# Side-chain changes in a minibinder for (d)CMP kinase

The target is (d)CMP kinase from Bacillota.

Target sequence: MMFVCIMGDSCTGKSTLAKTLAKRIDAEVMTGKDYLRLAKDERSAEAVFKKKAESASQSNQHLFYVITEKTQLSLVPDQALRILVTASLETIKDRFAKRMGGNLPKPVEQMLERKYGMFEREQYDCRVNTDQDDFETAMSDILEQLQRIEKNQT

Starting minibinder: RDEPLIRLVARLTGIPFEVTAFLFDMFDFVERNGPGAVPESALEKFDRLAEEMTPKQTERLFGLLAP

Predicted complex (target, then binder):
């Protein structure tokens, strides 16, 4: 069982990748601060999520965690598979605007510019560029990496 | 509508509940119906509300809404 961290800037396609992987292998998908739903307060919710992450590493069900903030990396176990998902800043802005019916408010545009590339220097096992990479090839590469890690478990 | 989550997010960000709920509802609507279905009046309201938010509020809220 693997904890899979899926990280990258907003609108790079992280959630689509996670959902597509979860259709092909048995996995639960958690995104950003969705873990806040696990309890009535933030500290309790974080504790429940960390226990969930520990259970995934010791069971036959994968846990996919889509990161939206760099601080969320503290929730990722050391042995997790780390997928970096990228796209150009232009693509990210275009995707956000399309998601909102064609509008990209200036404060949001500035946020995307400020955050661009914030995960680029983090350690990763797989990199997917959703502008240029063939999606099915990227999926196959990820599945091969997961199989390799599972075979290396003793 | 996930009202407990919306209330928690509003409290953590300092953004009024009504604004937070609108943004959650708008993103949910887009997910269900596609971005082209969003009424122009909703887009104008989104623009106004986004312009009023601080950079920290923008980062925190949109990190949850647009992962």
């Amino acid at each position: 069982m693997m904890f899979v961290c899926i990280m990258g800037d907003s609108c790079t396609g992280k959630s689509t990748l996670a959902k597509t992987l979860a259709k092909r292998i048995d996995a639960e998908v958690m995104t950003g601060k969705d873990y806040l739903r696990l309890a009535k307060d933030e500290r309790s919710a974080e504790a429940v999520f960390k226990k969930k992450a520990e259970s995934a590493s010791q069971s036959n069900q994968h846990l996919f965690y889509v990161i939206t903030e760099k601080t969320q990396l503290s929730l990722v176990p050391d042995q997790a598979l780390r997928i970096l998902v990228t796209a150009s800043l232009e693509t990210i802005k275009d995707r956000f605007a399309k998601r909102m019916g064609g509008n990209l408010p200036k404060p949001v545009e500035q946020m995307l510019e400020r955050k661009y590339g914030m995960f680029e220097r983090e350690q990763y096992d797989c990199r997917v560029n959703t502008d240029q990479d063939d999606f099915e090839t990227a999926m196959s590469d990820i599945l091969e990496q997961l199989q390799r890690i599972e075979k290396n478990q003793t | 509508r996930d009202e407990p989550l919306i209330r928690l997010v509003a409290r953590l960000t300092g953004i009024p509940f009504e604004v937070t709920a609108f943004l959650f509802d708008m993103f949910d609507f887009v997910e269900r119906n596609g971005p082209g279905a969003v009424p122009e009046s909703a887009l104008e309201k989104f623009d106004r509300l986004a312009e009023e938010m601080t950079p920290k509020q923008t980062e925190r809220l949109f990190g949850l809404l647009a992962p």

All structures and binding outcomes here are computed predictions, and none has been measured.

## A50->V

Q: Binder A50, in helix 3, becomes valine. How does this candidate compare with the starting design?

A: It ranks worse. The alanine rests against target P105, whereas the valine candidate cannot be placed on the target with confidence. A branched side chain may be too bulky for this spot. The starting design remains the running best.

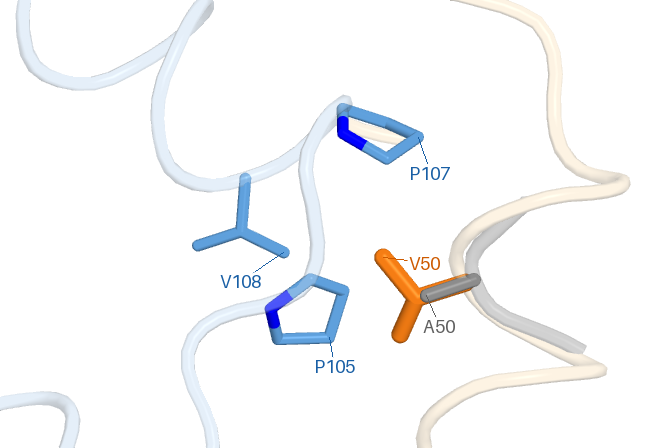
A50->V laid onto the earlier design's pose, with the old side chain gray, the new one orange, and target P105, P107 and V108 blue. Throughout, dashed lines are the polar contacts of just the one model drawn; the discussion ignores those that don't recur across predictions.

## V30->D

Q: What follows when aspartate replaces V30 in binder helix 2?

A: Predicted affinity holds about level. The valine lies against target R99, and the aspartate keeps that contact while adding a salt bridge to it. Elsewhere, contacts are traded: binder L43 reaches target M100, for example, while binder P35 leaves target K98. The charge pair may only repay the cost of taking an aspartate out of water. The mutation is not kept.

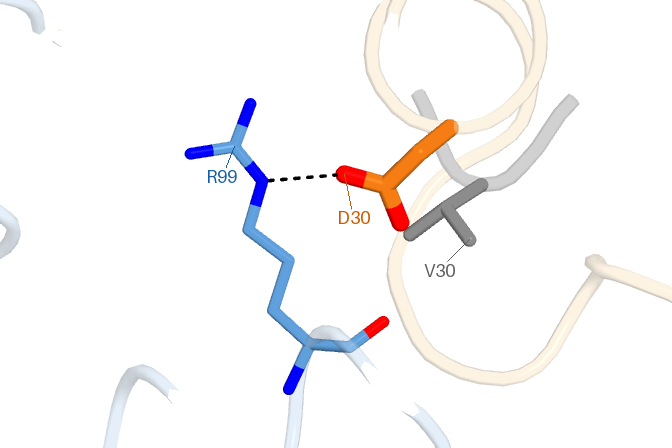
V30->D beside target R99.

## A50->R

Q: How does the binder fare with arginine in place of A50 in helix 3?

A: It scores below the running best. The alanine's contact with target P105 has no clear counterpart, because the prediction gives no reliable binding arrangement. Valine and arginine differ in chemistry but are both larger than alanine, which suggests that space is limited here. A50 stays.

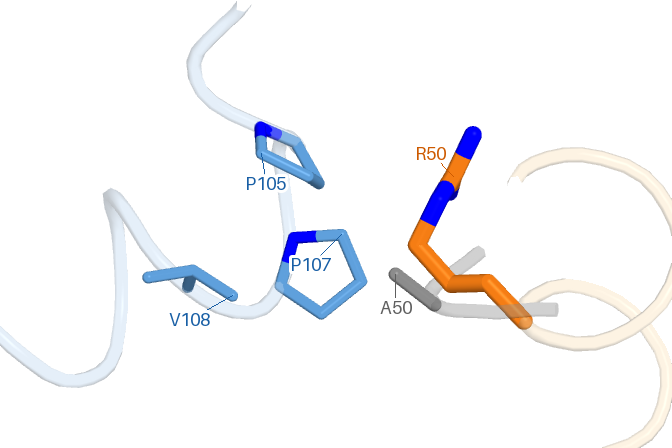
A50->R with target P105, P107 and V108.

## E51->H

Q: Binder E51, also in helix 3, changes to histidine. Which way does predicted affinity move, if at all?

A: Predicted affinity rises, and this candidate becomes the running best. The glutamate touches target P107, while the histidine touches both P105 and P107. A flat, largely uncharged ring plausibly suits these prolines better than a carboxylate does. The gain comes despite losses elsewhere, including the hydrogen bond from binder D47 to target N103.

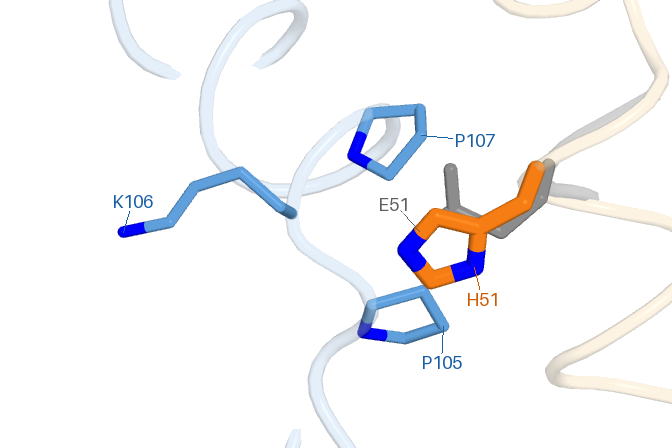
E51->H next to target P105, K106 and P107.

## L8->F

Q: With H51 in place, binder L8 in helix 1 becomes phenylalanine. What is the result?

A: The candidate ranks far better and takes over as the running best. The leucine reaches only target L36, but the phenylalanine also lies along K40, D41 and E42. Even charged residues offer backbone and side-chain carbons for packing, and the broad ring probably benefits by covering them. Other contacts shift too: binder L5 regains target R37, while binder H51 leaves target P105.

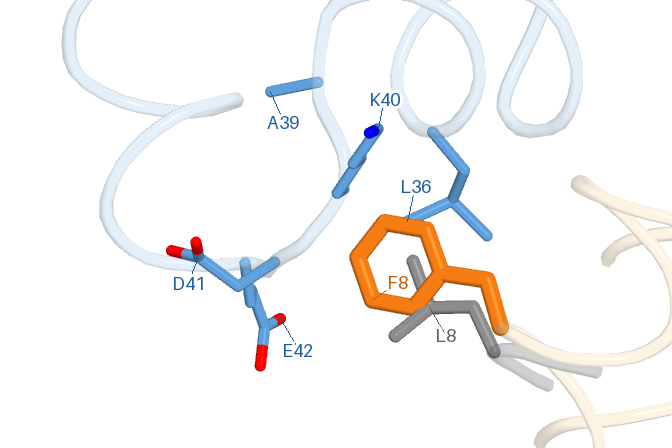
L8->F with target L36, A39, K40, D41 and E42.

## F62->G

Q: What happens when glycine replaces F62 in binder helix 4?

A: Predicted affinity falls sharply. In the running best, the phenylalanine sits against target V108, and without it the binder has no dependable placement. Glycine removes the hydrophobic side chain and also tends to loosen helices, so either effect could contribute. F62 is retained.

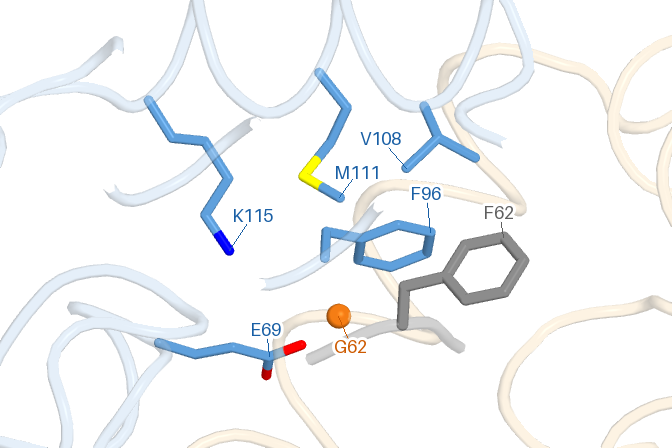
F62->G laid onto the earlier design's pose, among target E69, F96, V108, M111 and K115.

## P35->D

Q: Binder P35, in the loop between helices 2 and 3, becomes aspartate. How does it rank?

A: It is far inferior by the score, so the proline stays. Both residues touch target K98 and R99, yet the aspartate forms no salt bridge with either. Binder F27 loses target R99, and binder V30 and F46 lose target M100 and N103 respectively, although new contacts appear near the binder's C-terminus. The local contacts do not explain so large a drop. One possibility is that the rigid proline holds the loop in a useful shape.

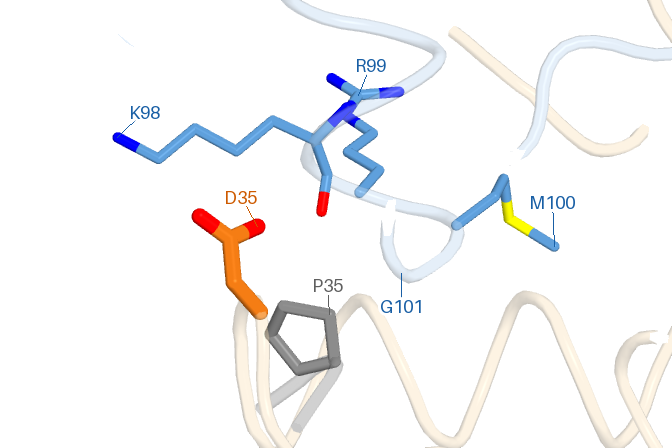
P35->D alongside target K98, R99, M100 and G101.

## D28->E

Q: Glutamate takes the place of D28 in binder helix 2. What does the extra methylene do?

A: The ranking hardly changes. The aspartate only grazes target K33, and the glutamate makes no consistent contact with the target. With the charge preserved at the edge of the interface, little seems to be at stake. The running best keeps D28.

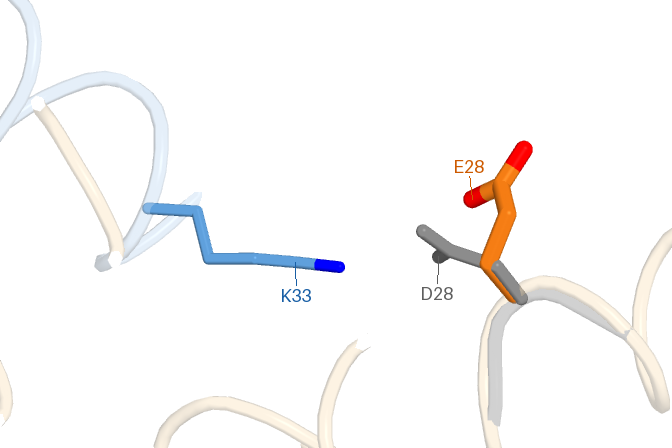
D28->E near target K33.

## D47->W

Q: How does a candidate with tryptophan instead of D47, in binder helix 3, compare?

A: It scores about level with the running best and is not carried forward. The aspartate just brushes target N103 and P105, whereas the tryptophan settles against both. Binder D28 also gains a salt bridge with target K33, and binder H51 returns to target P105. The contacts do not reveal why these additions bring no advantage.

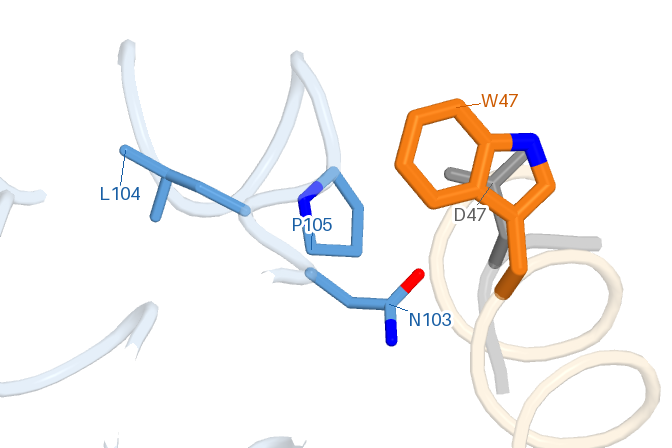
D47->W with target N103, L104 and P105.

## T58->V

Q: In binder helix 4, T58 becomes valine, exchanging a hydroxyl for a methyl. What is the effect?

A: Predicted affinity is essentially unchanged. The threonine meets target V108 and M111, and the valine keeps both while adding P107. The two side chains have similar branched shapes, which may matter more here than their polarity. T58 remains.

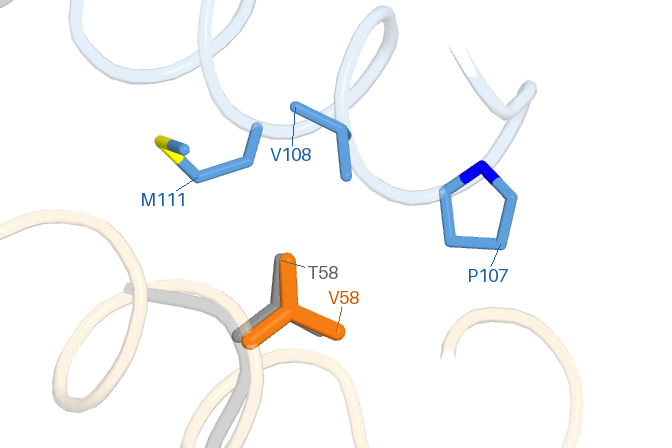
T58->V beside target P107, V108 and M111.

## F8->I

Q: Isoleucine replaces F8 in binder helix 1. Where does this candidate land?

A: It scores far below the running best. Like leucine before it, isoleucine touches target L36 but not K40, D41 or E42. Binder R11 also loses its hydrogen bond to the backbone of target K40. Taken together, the variants suggest that hydrophobicity alone is not enough and that the ring's reach matters. F8 is kept.

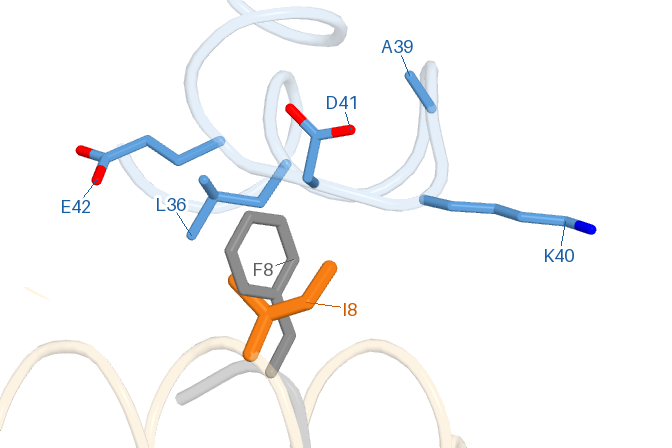
F8->I with target L36 and the stretch from A39 to E42.

## F62->Q

Q: What does glutamine do in place of F62 in binder helix 4?

A: The candidate ranks far worse and is dropped. Where the phenylalanine leans on target V108, the glutamine yields no trustworthy model of the complex. Glutamine is comfortable in helices, so flexibility alone is unlikely to explain both this result and the one for glycine. Loss of the large hydrophobic ring is the simpler shared explanation.

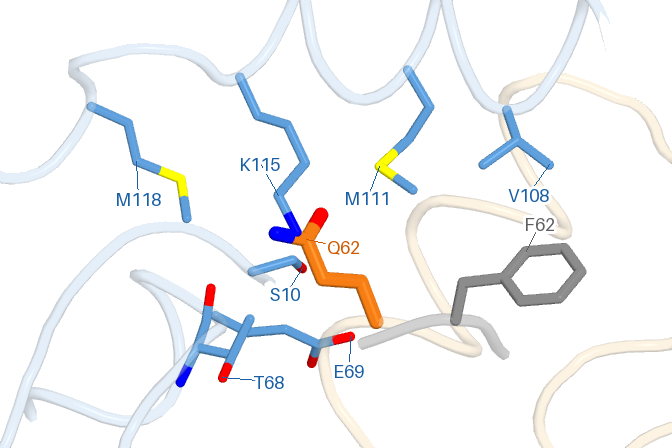
F62->Q laid onto the earlier design's pose, with target residues including T68, E69, V108, M111 and K115.

## F46->M

Q: Binder F46, in helix 3, changes to methionine. How does the candidate score?

A: It is superior by the score and becomes the running best. The phenylalanine touches target F96, M100, N103 and P105, while the methionine keeps only M100. Meanwhile, binder P35, V38 and L43 all come into contact with target G101. Binder M26 and V30 give up target M100, and binder P35 gives up target R99. The slimmer, flexible side chain may let the binder seat differently against the target's G101 loop, so that the benefit arises through other residues.

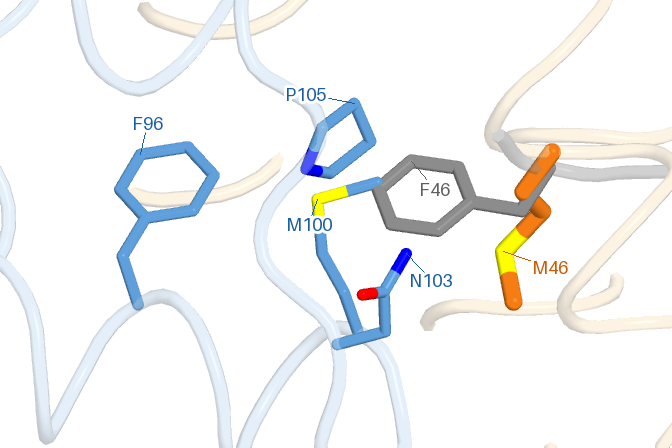
F46->M among target F96, M100, N103 and P105.

## E59->I

Q: With M46 carried forward, isoleucine replaces E59 in binder helix 4. What changes?

A: The candidate ranks about the same. Both side chains lie against target M111 and K115. The glutamate has no salt bridge to that lysine, so it probably contributes mainly through its carbon atoms, which isoleucine can also supply. E59 stays.

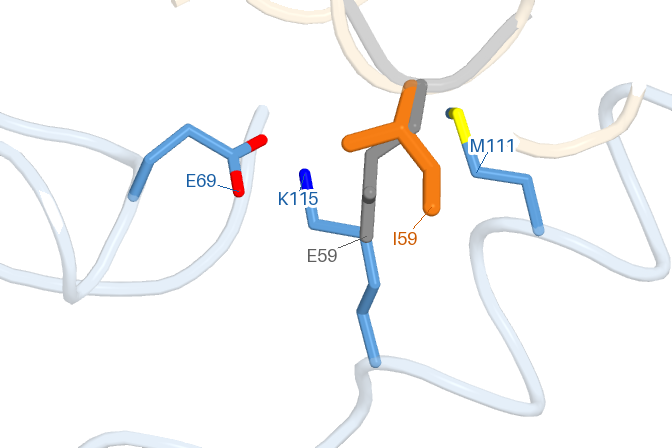
E59->I near target E69, M111 and K115.

## L5->Q

Q: Binder L5, in helix 1, becomes glutamine. How does predicted affinity respond?

A: Predicted affinity falls. The leucine spans K33, L36 and R37 on a target helix. The glutamine touches only K33, forming a hydrogen bond to its backbone, and binder L12 loses target L36 as well. The new bond apparently does not make up for the lost nonpolar packing. The running best retains L5.

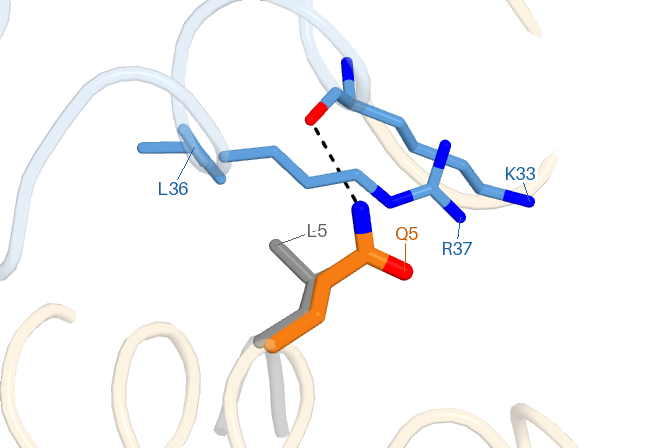
L5->Q with target K33, L36 and R37.

## V30->L

Q: What comes of putting leucine in place of V30 in binder helix 2?

A: By the score it is roughly a tie, and the mutation is not adopted. The valine touches target R99, whereas the leucine reaches M100 and G101 instead. Binder D47 gains a hydrogen bond to target N103, but binder P35 and V38 lose target K98 and G101 respectively. These changes may cancel out. Given the similar outcome for aspartate, the position appears tolerant.

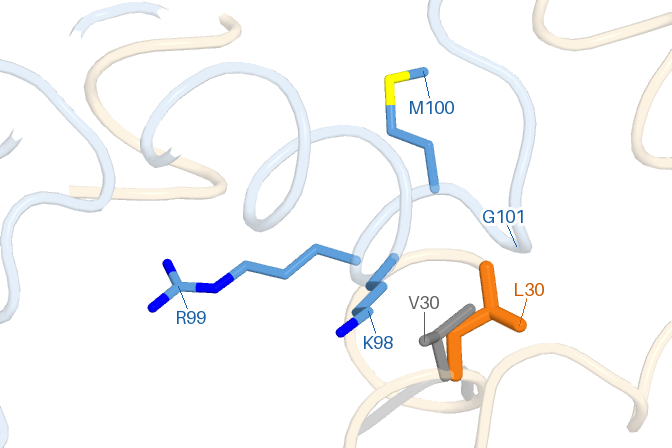
V30->L beside target K98, R99, M100 and G101.

## L8->F/F46->M/E51->H

The best design overall carries L8->F/F46->M/E51->H. It ranks far better than the start, and its interface is predicted with confidence.

Final sequence: RDEPLIRFVARLTGIPFEVTAFLFDMFDFVERNGPGAVPESALEKMDRLAHEMTPKQTERLFGLLAP

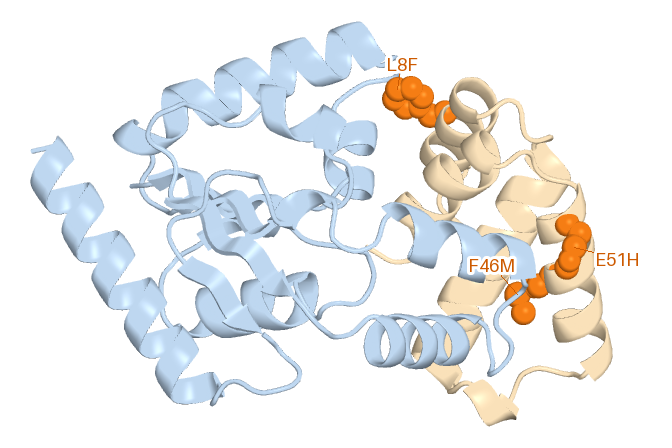
The whole final complex, with the target pale blue, the binder pale orange, and the side chains of L8->F/F46->M/E51->H as orange spheres.

## What the predictions favor for this target

In binder helix 1, the predictions favor nonpolar coverage around target L36. Position 8 does best with an aromatic ring that extends to target K40, D41 and E42, and position 5 with a leucine spanning target K33, L36 and R37. In binder helix 4, they favor the large hydrophobic F62, which in the final design nestles among target F96, M100, V108 and M111.

Along the target's stretch from K98 to P107, fit seems to count for more than bulk. The preferred binder residues are proline at 35, a flexible methionine at 46, a small alanine at 50 and a histidine ring at 51.

The predictions argue against smaller aliphatic residues at binder position 8, glutamine at 5, aspartate at 35, larger residues at 50, and glycine or glutamine at 62. Binder positions 28, 30, 47, 58 and 59 tolerate the mutations tried, but neither an added salt bridge nor extra packing there noticeably raises predicted affinity.